Scientist: The target is the type IV pilus biogenesis protein PilE from Snodgrassella: MMVYPYYRQHVLHARLQQAQAALLTNSQHLAKHYQKHISYKKSANSWPTLPISQNQHFCFRIQGNPRYTREEHYTLKAVALDTEAEPRILKLNQDGKVFLCQSSTSRCDEEEHFFSGHSQTDLNCRIFND

The starting antibody Fv, numbered sequentially along its heavy (HC) and light (LC) chains, is: VH: QVQLQHSGGGLEQPGGSLRISCAASGFTVSDYSMSWVRQAPGKGLQWVSTITGYKGRQHYADSVRGRFTVSRDTSKNMVYLQMNSLRVEDTALYYCVKNSNAFDFWGQGTLVTVSS VL: DIQMTQSPATLSVSPGETVTLSCRASQSINDWLAWYRHKAGQAPMILVSGATDRASGAPARFSGSGYGTEFTLTITSLQSEDFAVYYCLQLDEVPFTFGQGTKVEVK

A model of the two together, with the target as the first chain:
């Protein structure tokens, strides 16, 4: 069937759009948190609980250990539950910018409530338009 | 090394104006919230104002709102507190504070005295 | 505004003693609580943030506990530099407010 590749691409794109919507919801929550506390952190060692931590295809966490992260910066990430089916990840930062990266070493089964790694964890990132 | 160097304190009369300054080194002031905290003679610590790093938004204690202005100059890595319409009760040691998780690094303070 | 109440106002103790200082918030502030030591002639020094997290550079003898409205700072084996005034600070909401302080003085 020649239709299957186009169906798969459409399904994967729809899943990325759903992940982006979840990131935007989480970013609005962080913005409200910041207005009250003048910090995106819950405490020196914790991020706030996100309203959306997972959907059917992605998990959502903030990048980085909050102990070593500046209080006025964050990177929200969406990482697929099945990285073989979807190796791409989405990121959203405090400036509202959304990036699509072609690969990442971040995984949904990491022990911490944040993605551990550094800036070179995510590869071949570009602005996710619109 | 994080350092905060104060300048600009002194003696003023009620109704006068004064600007105090804080020079930062070892970090960029626009990456953090910066606060002013004061201690009047024989009194405890009182938060005065905060300028946020990300968008430079200003917050003030009720006792100083409308009279004091917190600002920064990112090119010089400086934080300022412009104090207008000074009152005797504004007499205090004023601390510049770097906020990374809490008020976690404090300058040595500068003394502001308001008396007739 | 959130009022922070510290107790006791003054504590007279000997070097080497273990002491506990208390701080109460007028409403829940979750873990948005910090502790400071303020020695005369020096800038305040952060000891604890997030109610329980010892600050980098703070001596191991300091520990914080609490959540919500009731908080404590424990100092084990008091040293000579610990005779100072201690403040708690809430960072839950503006205006940020300090407790009135606890003076720890030599007996």
């Amino acid at each position: 069937m020649m239709v299957y590749p186009y169906y798969r691409q459409h399904v994967l794109h729809a899943r990325l759009q759903q992940a982006q919507a979840a990131l935007l919801t989480n970013s609005q929550h962080l913005a409200k948190h910041y207005q009250k506390h003048i910090s995106y952190k819950k405490s020196a060692n914790s991020w706030p609980t996100l309203p959306i931590s997972q959907n059917q295809h992605f998990c959502f966490r903030i990048q980085g250990n909050p102990r070593y992260t500046r209080e006025e910066h964050y990177t929200l990430k969406a990482v697929a539950l099945d990285t073989e089916a979807e190796p791409r990840i989405l990121k959203l930062n405090q400036d509202g910018k959304v990036f699509l990266c072609q690969s990442s070493t971040s995984r949904c089964d990491e022990e911490e409530h944040f993605f551990s790694g550094h800036s070179q964890t995510d590869l071949n990132c570009r602005i996710f338009n619109d | 090394q994080v350092q905060l160097q104060h300048s600009g304190g002194g003696l003023e009369q009620p109704g006068g104006s004064l600007r105090i300054s804080c020079a930062a080194s070892g970090f960029t002031v626009s990456d953090y919230s910066m606060s002013w905290v004061r201690q009047a003679p024989g009194k405890g610590l009182q938060w005065v104002s905060t300028i946020t790093g990300y968008k430079g938004r200003q917050h003030y204690a009720d006792s100083v709102r409308g009279r004091f202005t917190v600002s920064r100059d990112t090119s010089k890595n400086m934080v300022y507190l412009q104090m207008n319409s000074l009152r005797v009760e504004d007499t205090a040691l004023y601390y510049c504070v770097k906020n990374s998780n809490a008020f976690d690094f404090w300058g040595q303070g500068t003394l502001v005295t308001v008396s007739s | 505004d959130i009022q922070m109440t510290q107790s006791p106002a003054t504590l007279s103790v000997s070097p080497g003693e273990t002491v506990t200082l208390s701080c109460r918030a007028s409403q829940s502030i979750n873990d948005w609580l910090a502790w400071y030591r303020h020695k005369a002639g020096q800038a305040p020094m952060i000891l604890v943030s997030g109610a329980t997290d010892r600050a980098s550079g703070a001596p191991a003898r300091f520990s914080g506990s609490g959540y919500g409205t009731e908080f404590t700072l424990t100092i084990t084996s008091l040293q000579s530099e610990d005779f100072a005034v201690y403040y708690c600070l809430q960072l839950d909401e503006v205006p940020f407010t300090f407790g009135q302080g606890t003076k720890v003085e030599v007996k």

Colleague: All structures and binding outcomes here come from computation, not measurement.

Scientist: Would LC D31S, S49G and D92S together be a gain or a loss for binding?

Colleague: A predicted loss, so the start remains our reference. The swaps remove acids from CDR-L1 and CDR-L3 and a framework hydroxyl. Neither design docks convincingly, so contacts can't explain the difference.

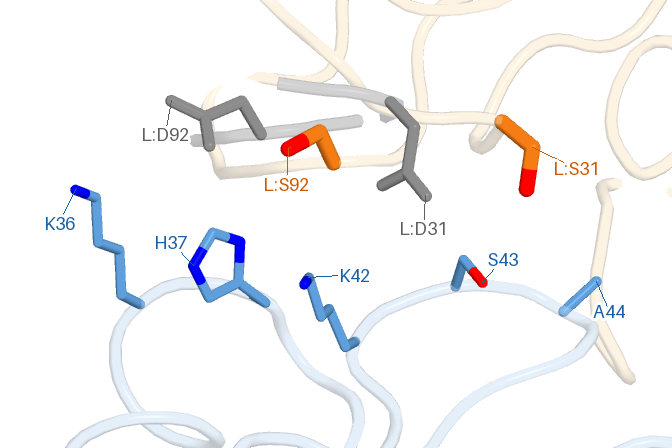
LC D31S and D92S near target K36, H37 and K42–A44, with old side chains gray, new ones orange and target residues blue. Each close-up shows one of several predicted models, with close polar atoms joined by dashes; the text goes by what most predictions agree on, which may be fewer bonds.

Scientist: Does HC N99D, in CDR-H3, bind more tightly than the reference?

Colleague: No, less tightly, by prediction. An added negative charge might be unwelcome near target E71, but the placement is too uncertain to say.

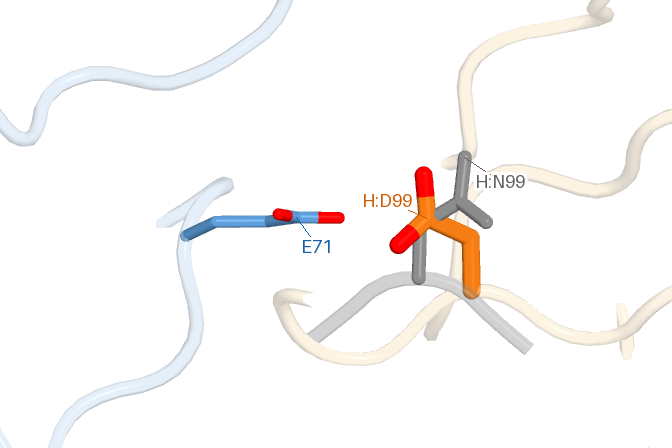
HC N99D with target E71.

Scientist: Is HC D31S, in CDR-H1, likely to strengthen binding?

Colleague: Yes, the prediction improves, and this candidate becomes the reference. The antibody now settles into a defined position, with the serine grazing target R70, E71 and E72. Removing an acid beside two glutamates plausibly relieves repulsion.

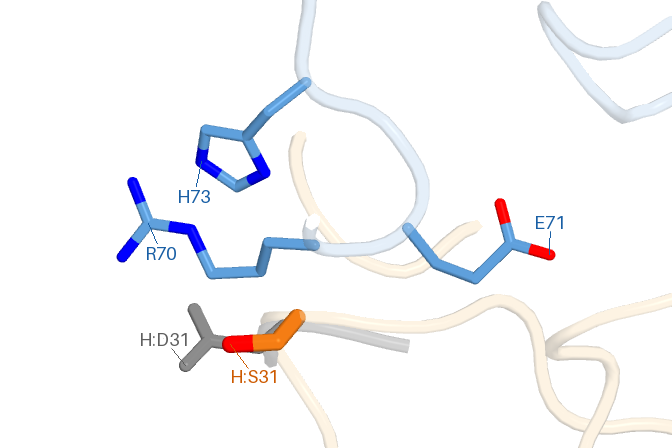
HC D31S beside target R70, E71 and H73.

Scientist: Would HC Y32K, T50M and T52K be a gain or a loss?

Colleague: A computed loss. HC Y32 in CDR-H1 rests against target E71, while both CDR-H2 threonines meet target I38, and HC T52 also meets target Y34. The candidate has no reliable placement. Longer side chains may crowd that hydrophobic patch, though no single swap can be blamed.

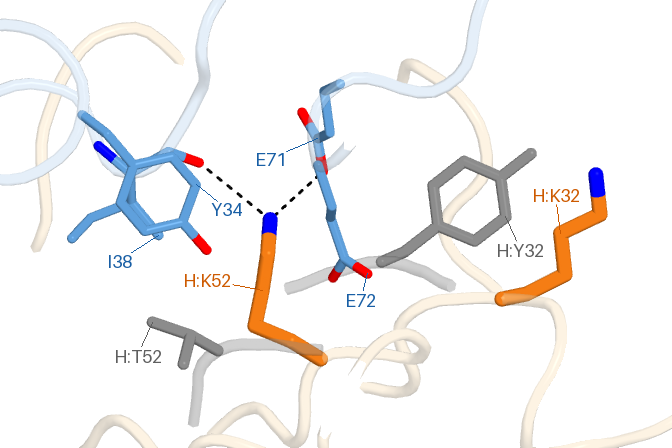
HC T52K and Y32K among target Y34, I38, E71 and E72.

Scientist: With HC S33P, HC Y54F and LC S56N, does it bind more tightly?

Colleague: No, less tightly in the model, and the docking turns uncertain. HC S33 hydrogen-bonds to target E72, and HC Y54 in CDR-H2 to target E72 and D95. Both swaps remove hydroxyls facing acids, which may be the cost. LC S56, in CDR-L2, has no lasting contact to lose.

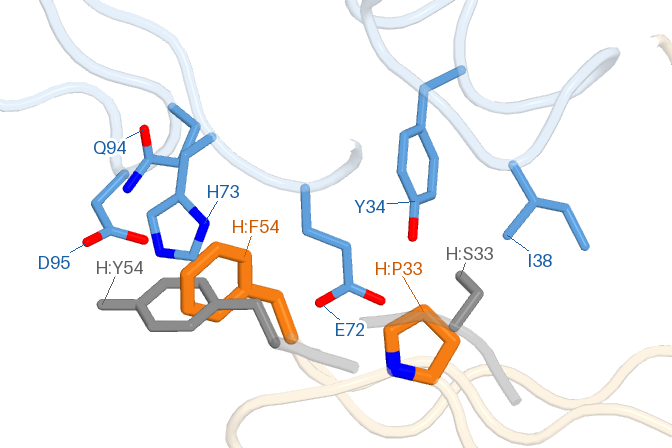
HC Y54F and S33P near target I38, E72, H73 and D95.

Scientist: Is LC S49M likely to strengthen binding?

Colleague: No, it's predicted to be about neutral, so we keep serine. Either residue at this framework position only brushes target A44. LC W32 gains a hydrogen bond to the backbone of target K42, without evident benefit.

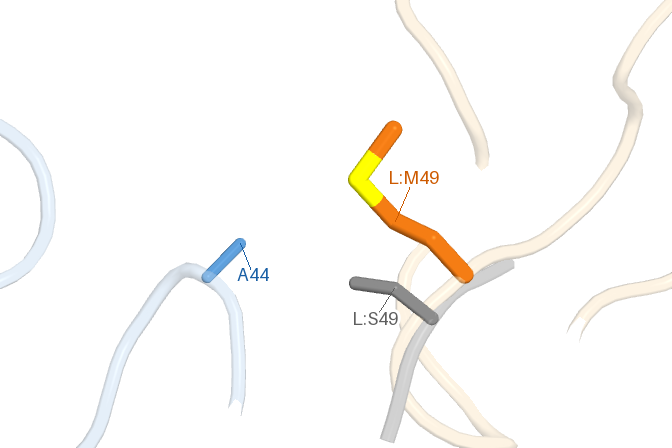
LC S49M beside target A44.

Scientist: What about HC S100T with LC L91I and D92K: gain or loss?

Colleague: A large predicted loss, with no dependable pose. In the reference, HC S100 in CDR-H3 skims target E71, and the backbones of LC L91 and D92 in CDR-L3 hydrogen-bond to target H37. Branching near the backbone could disturb those loops, or the lysine could repel target K36. This candidate can't separate the possibilities.

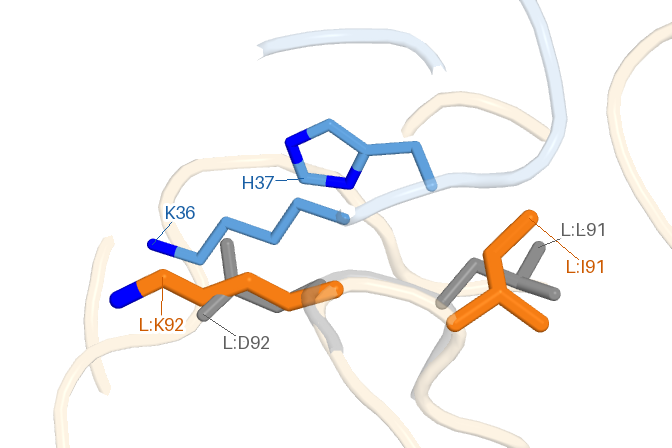
LC D92K and L91I, laid onto the earlier design's pose, near target K36 and H37.

Scientist: Does HC R57G, in CDR-H2, bind more tightly than the reference?

Colleague: Yes, more tightly as modelled, and it's the new reference. The arginine only grazes target Q35, and glycine makes no stable contact, but the antibody shifts. In CDR-L1, LC N30 and D31 gain hydrogen bonds to the backbones of target K42 and A44, and LC W32 trades target H33 and H37 for S39. HC N101 leaves target A44. Shedding a bulky, little-used side chain may permit this fit.

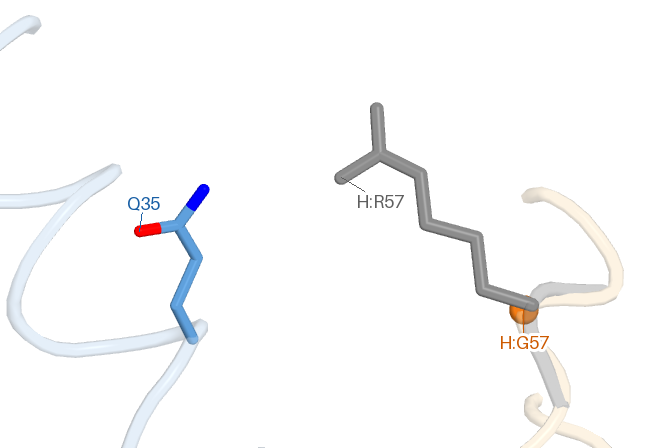
HC R57G near target Q35.

Scientist: Is LC F96T, in CDR-L3, likely to strengthen binding?

Colleague: No, it's expected to weaken it greatly. The phenylalanine lies against target I38, and with threonine the docking is no longer trustworthy. A small polar residue probably can't cover that hydrophobic side chain.

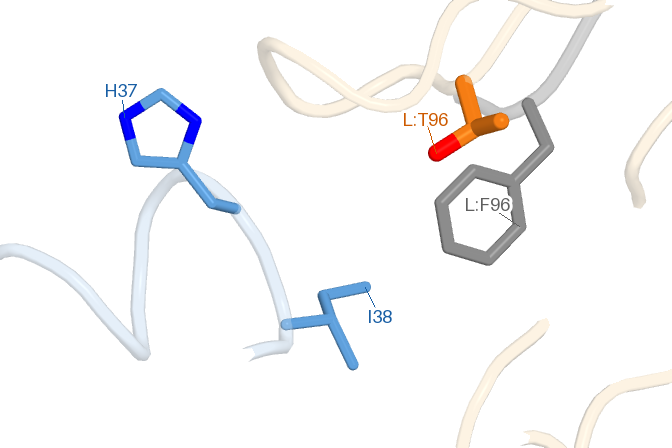
LC F96T near target H37 and I38.

Scientist: Would HC Y32F, HC Y54H and LC N30S be a gain or a loss?

Colleague: A modelled loss. HC position 32 stays marginal, brushing target E72 instead of R70. Histidine at HC 54 keeps the hydrogen bond to target D95, but the backbone bond to target E72 goes. Serine at LC 30, perhaps too short, loses the bond to target K42's backbone. Either missing bond could matter.

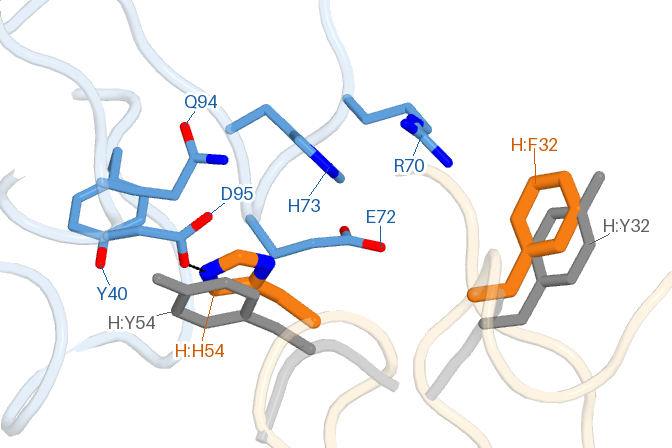
HC Y54H and Y32F near target R70, E72, Q94 and D95.

Scientist: Does the candidate with HC N101G, LC L91F and LC E93K bind more tightly?

Colleague: No, far less tightly by prediction, and its placement is unresolved. HC N101 and LC L91 touch the target only lightly, but LC E93 forms a salt bridge with target K36. Reversing that charge could bring repulsion, although the other swaps may also upset both CDR3 loops.

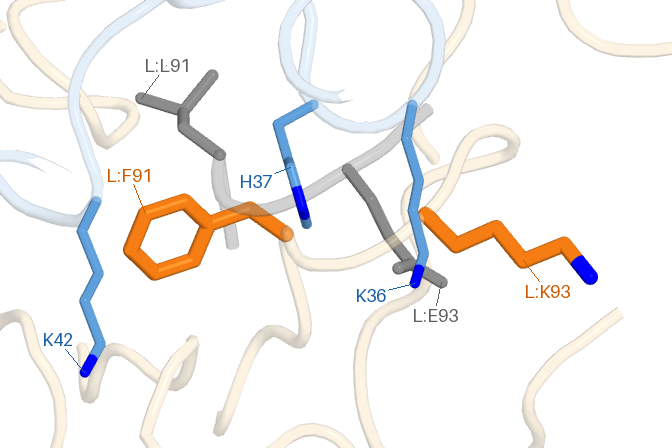
LC E93K and L91F near target K36, H37 and K42.

Scientist: Are HC S33Y, HC N101F and LC D92Y likely to strengthen binding?

Colleague: Yes, the predicted gain is large, and all three enter the reference. Where serine bonded to target E72, HC Y33 spans target I38, R70 and E72 and hydrogen-bonds to I38's backbone. HC F101 replaces glancing contacts with packing against target A44, Y68 and T69. LC Y92 keeps the backbone bond to target H37 and now leans against that residue too.

Scientist: Does the rest of the interface move?

Colleague: Yes. HC T52 and K55 gain hydrogen bonds to target E72 and Y40 respectively, while LC E93 loses its salt bridge and LC V94 its backbone bond, both to target K36. The rings probably bury surface that smaller residues left open, but the credit belongs to the set.

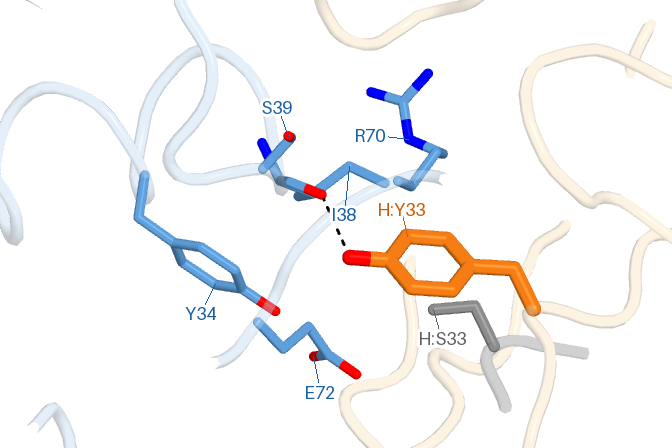
HC S33Y among target Y34, I38, S39, R70 and E72.

Scientist: Would LC D53Y, in CDR-L2, be a gain or a loss?

Colleague: A large computed loss. The aspartate nestles against target Y68 and hydrogen-bonds to it, whereas tyrosine bonds to target N45 instead. HC F101 also loses target Y68, and HC Y33 and S100 lose contacts with target R70. The compact acid seems to hold this target loop against the antibody.

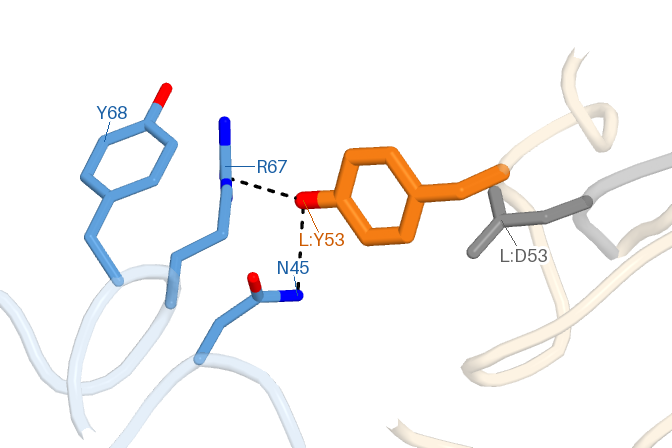
LC D53Y near target N45, R67 and Y68.

Scientist: Does LC E93D bind more tightly than the reference?

Colleague: No, much less tightly in the prediction. Aspartate still meets target K36 and even adds a hydrogen bond to target H37, so local contacts don't explain it. Elsewhere, HC S31 gains a bond to target R70, but HC Y33 and S100 lose their hold on it, and LC D31 loses packing against target A44. The shorter side chain may pull the interface out of alignment.

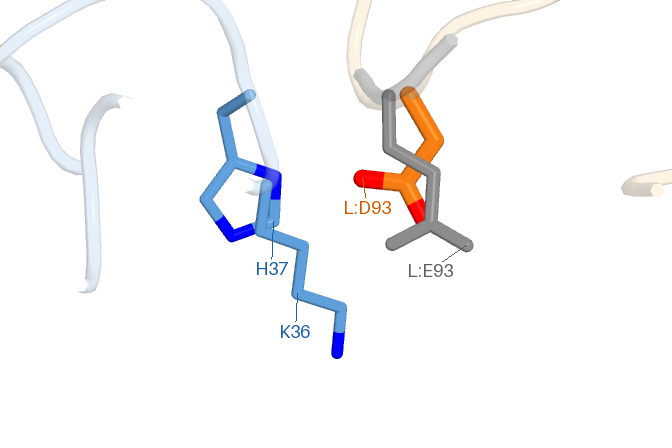
LC E93D beside target K36 and H37.

Scientist: Is HC Y33P likely to strengthen binding?

Colleague: No, it probably weakens it sharply, the model says. Proline keeps only the contact with target E72, giving up I38 and R70. HC T52 and K55 lose their hydrogen bonds too, and new packing elsewhere doesn't compensate. That suggests the tyrosine matters, though proline may also distort the loop.

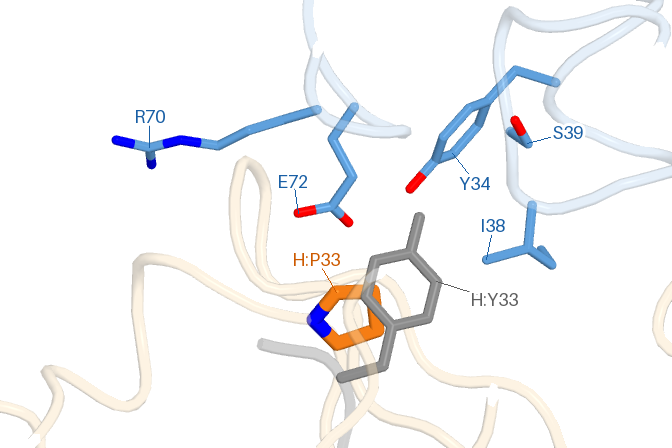
HC Y33P among target Y34, I38, S39, R70 and E72.

Scientist: Which design comes out best overall?

Colleague: The one carrying HC D31S, S33Y, R57G and N101F with LC D92Y. It's predicted to bind far better than the start, with a confidently modelled interface: VH: QVQLQHSGGGLEQPGGSLRISCAASGFTVSSYYMSWVRQAPGKGLQWVSTITGYKGGQHYADSVRGRFTVSRDTSKNMVYLQMNSLRVEDTALYYCVKNSFAFDFWGQGTLVTVSS VL: DIQMTQSPATLSVSPGETVTLSCRASQSINDWLAWYRHKAGQAPMILVSGATDRASGAPARFSGSGYGTEFTLTITSLQSEDFAVYYCLQLYEVPFTFGQGTKVEVK

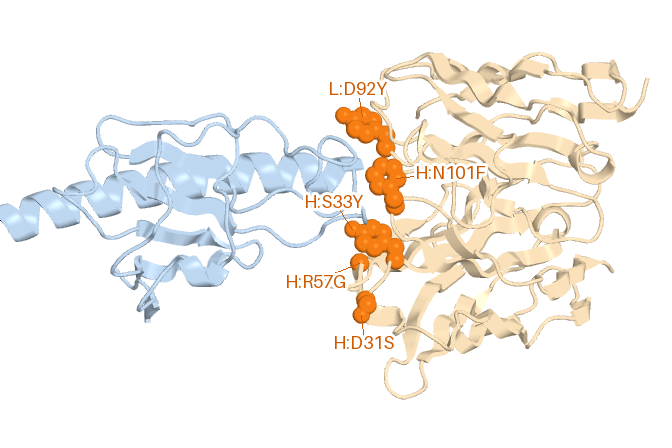
The whole final complex, with the target pale blue, the binder pale orange and side chains that differ from the start as orange spheres.

Scientist: So what does this target want from a binder?

Colleague: The predictions favor aromatic cover of target I38 and R70 by HC Y33 and LC F96, flanked by HC F101 against target Y68, LC Y92 against target H37 and LC W32 along target S39–S43. They favor hydrogen-bonding partners around that core: HC T52 and Y54 for target E72 and D95, LC D53 for target Y68, and LC N30 and D31 for the backbone of target K42 and A44. Small, uncharged residues do better at HC 31 and 57.

They argue against acids at HC 31 or 99, losing the rings at HC 33 or LC 96, putting tyrosine at LC 53, and shortening the glutamate at LC 93, even with its charge intact.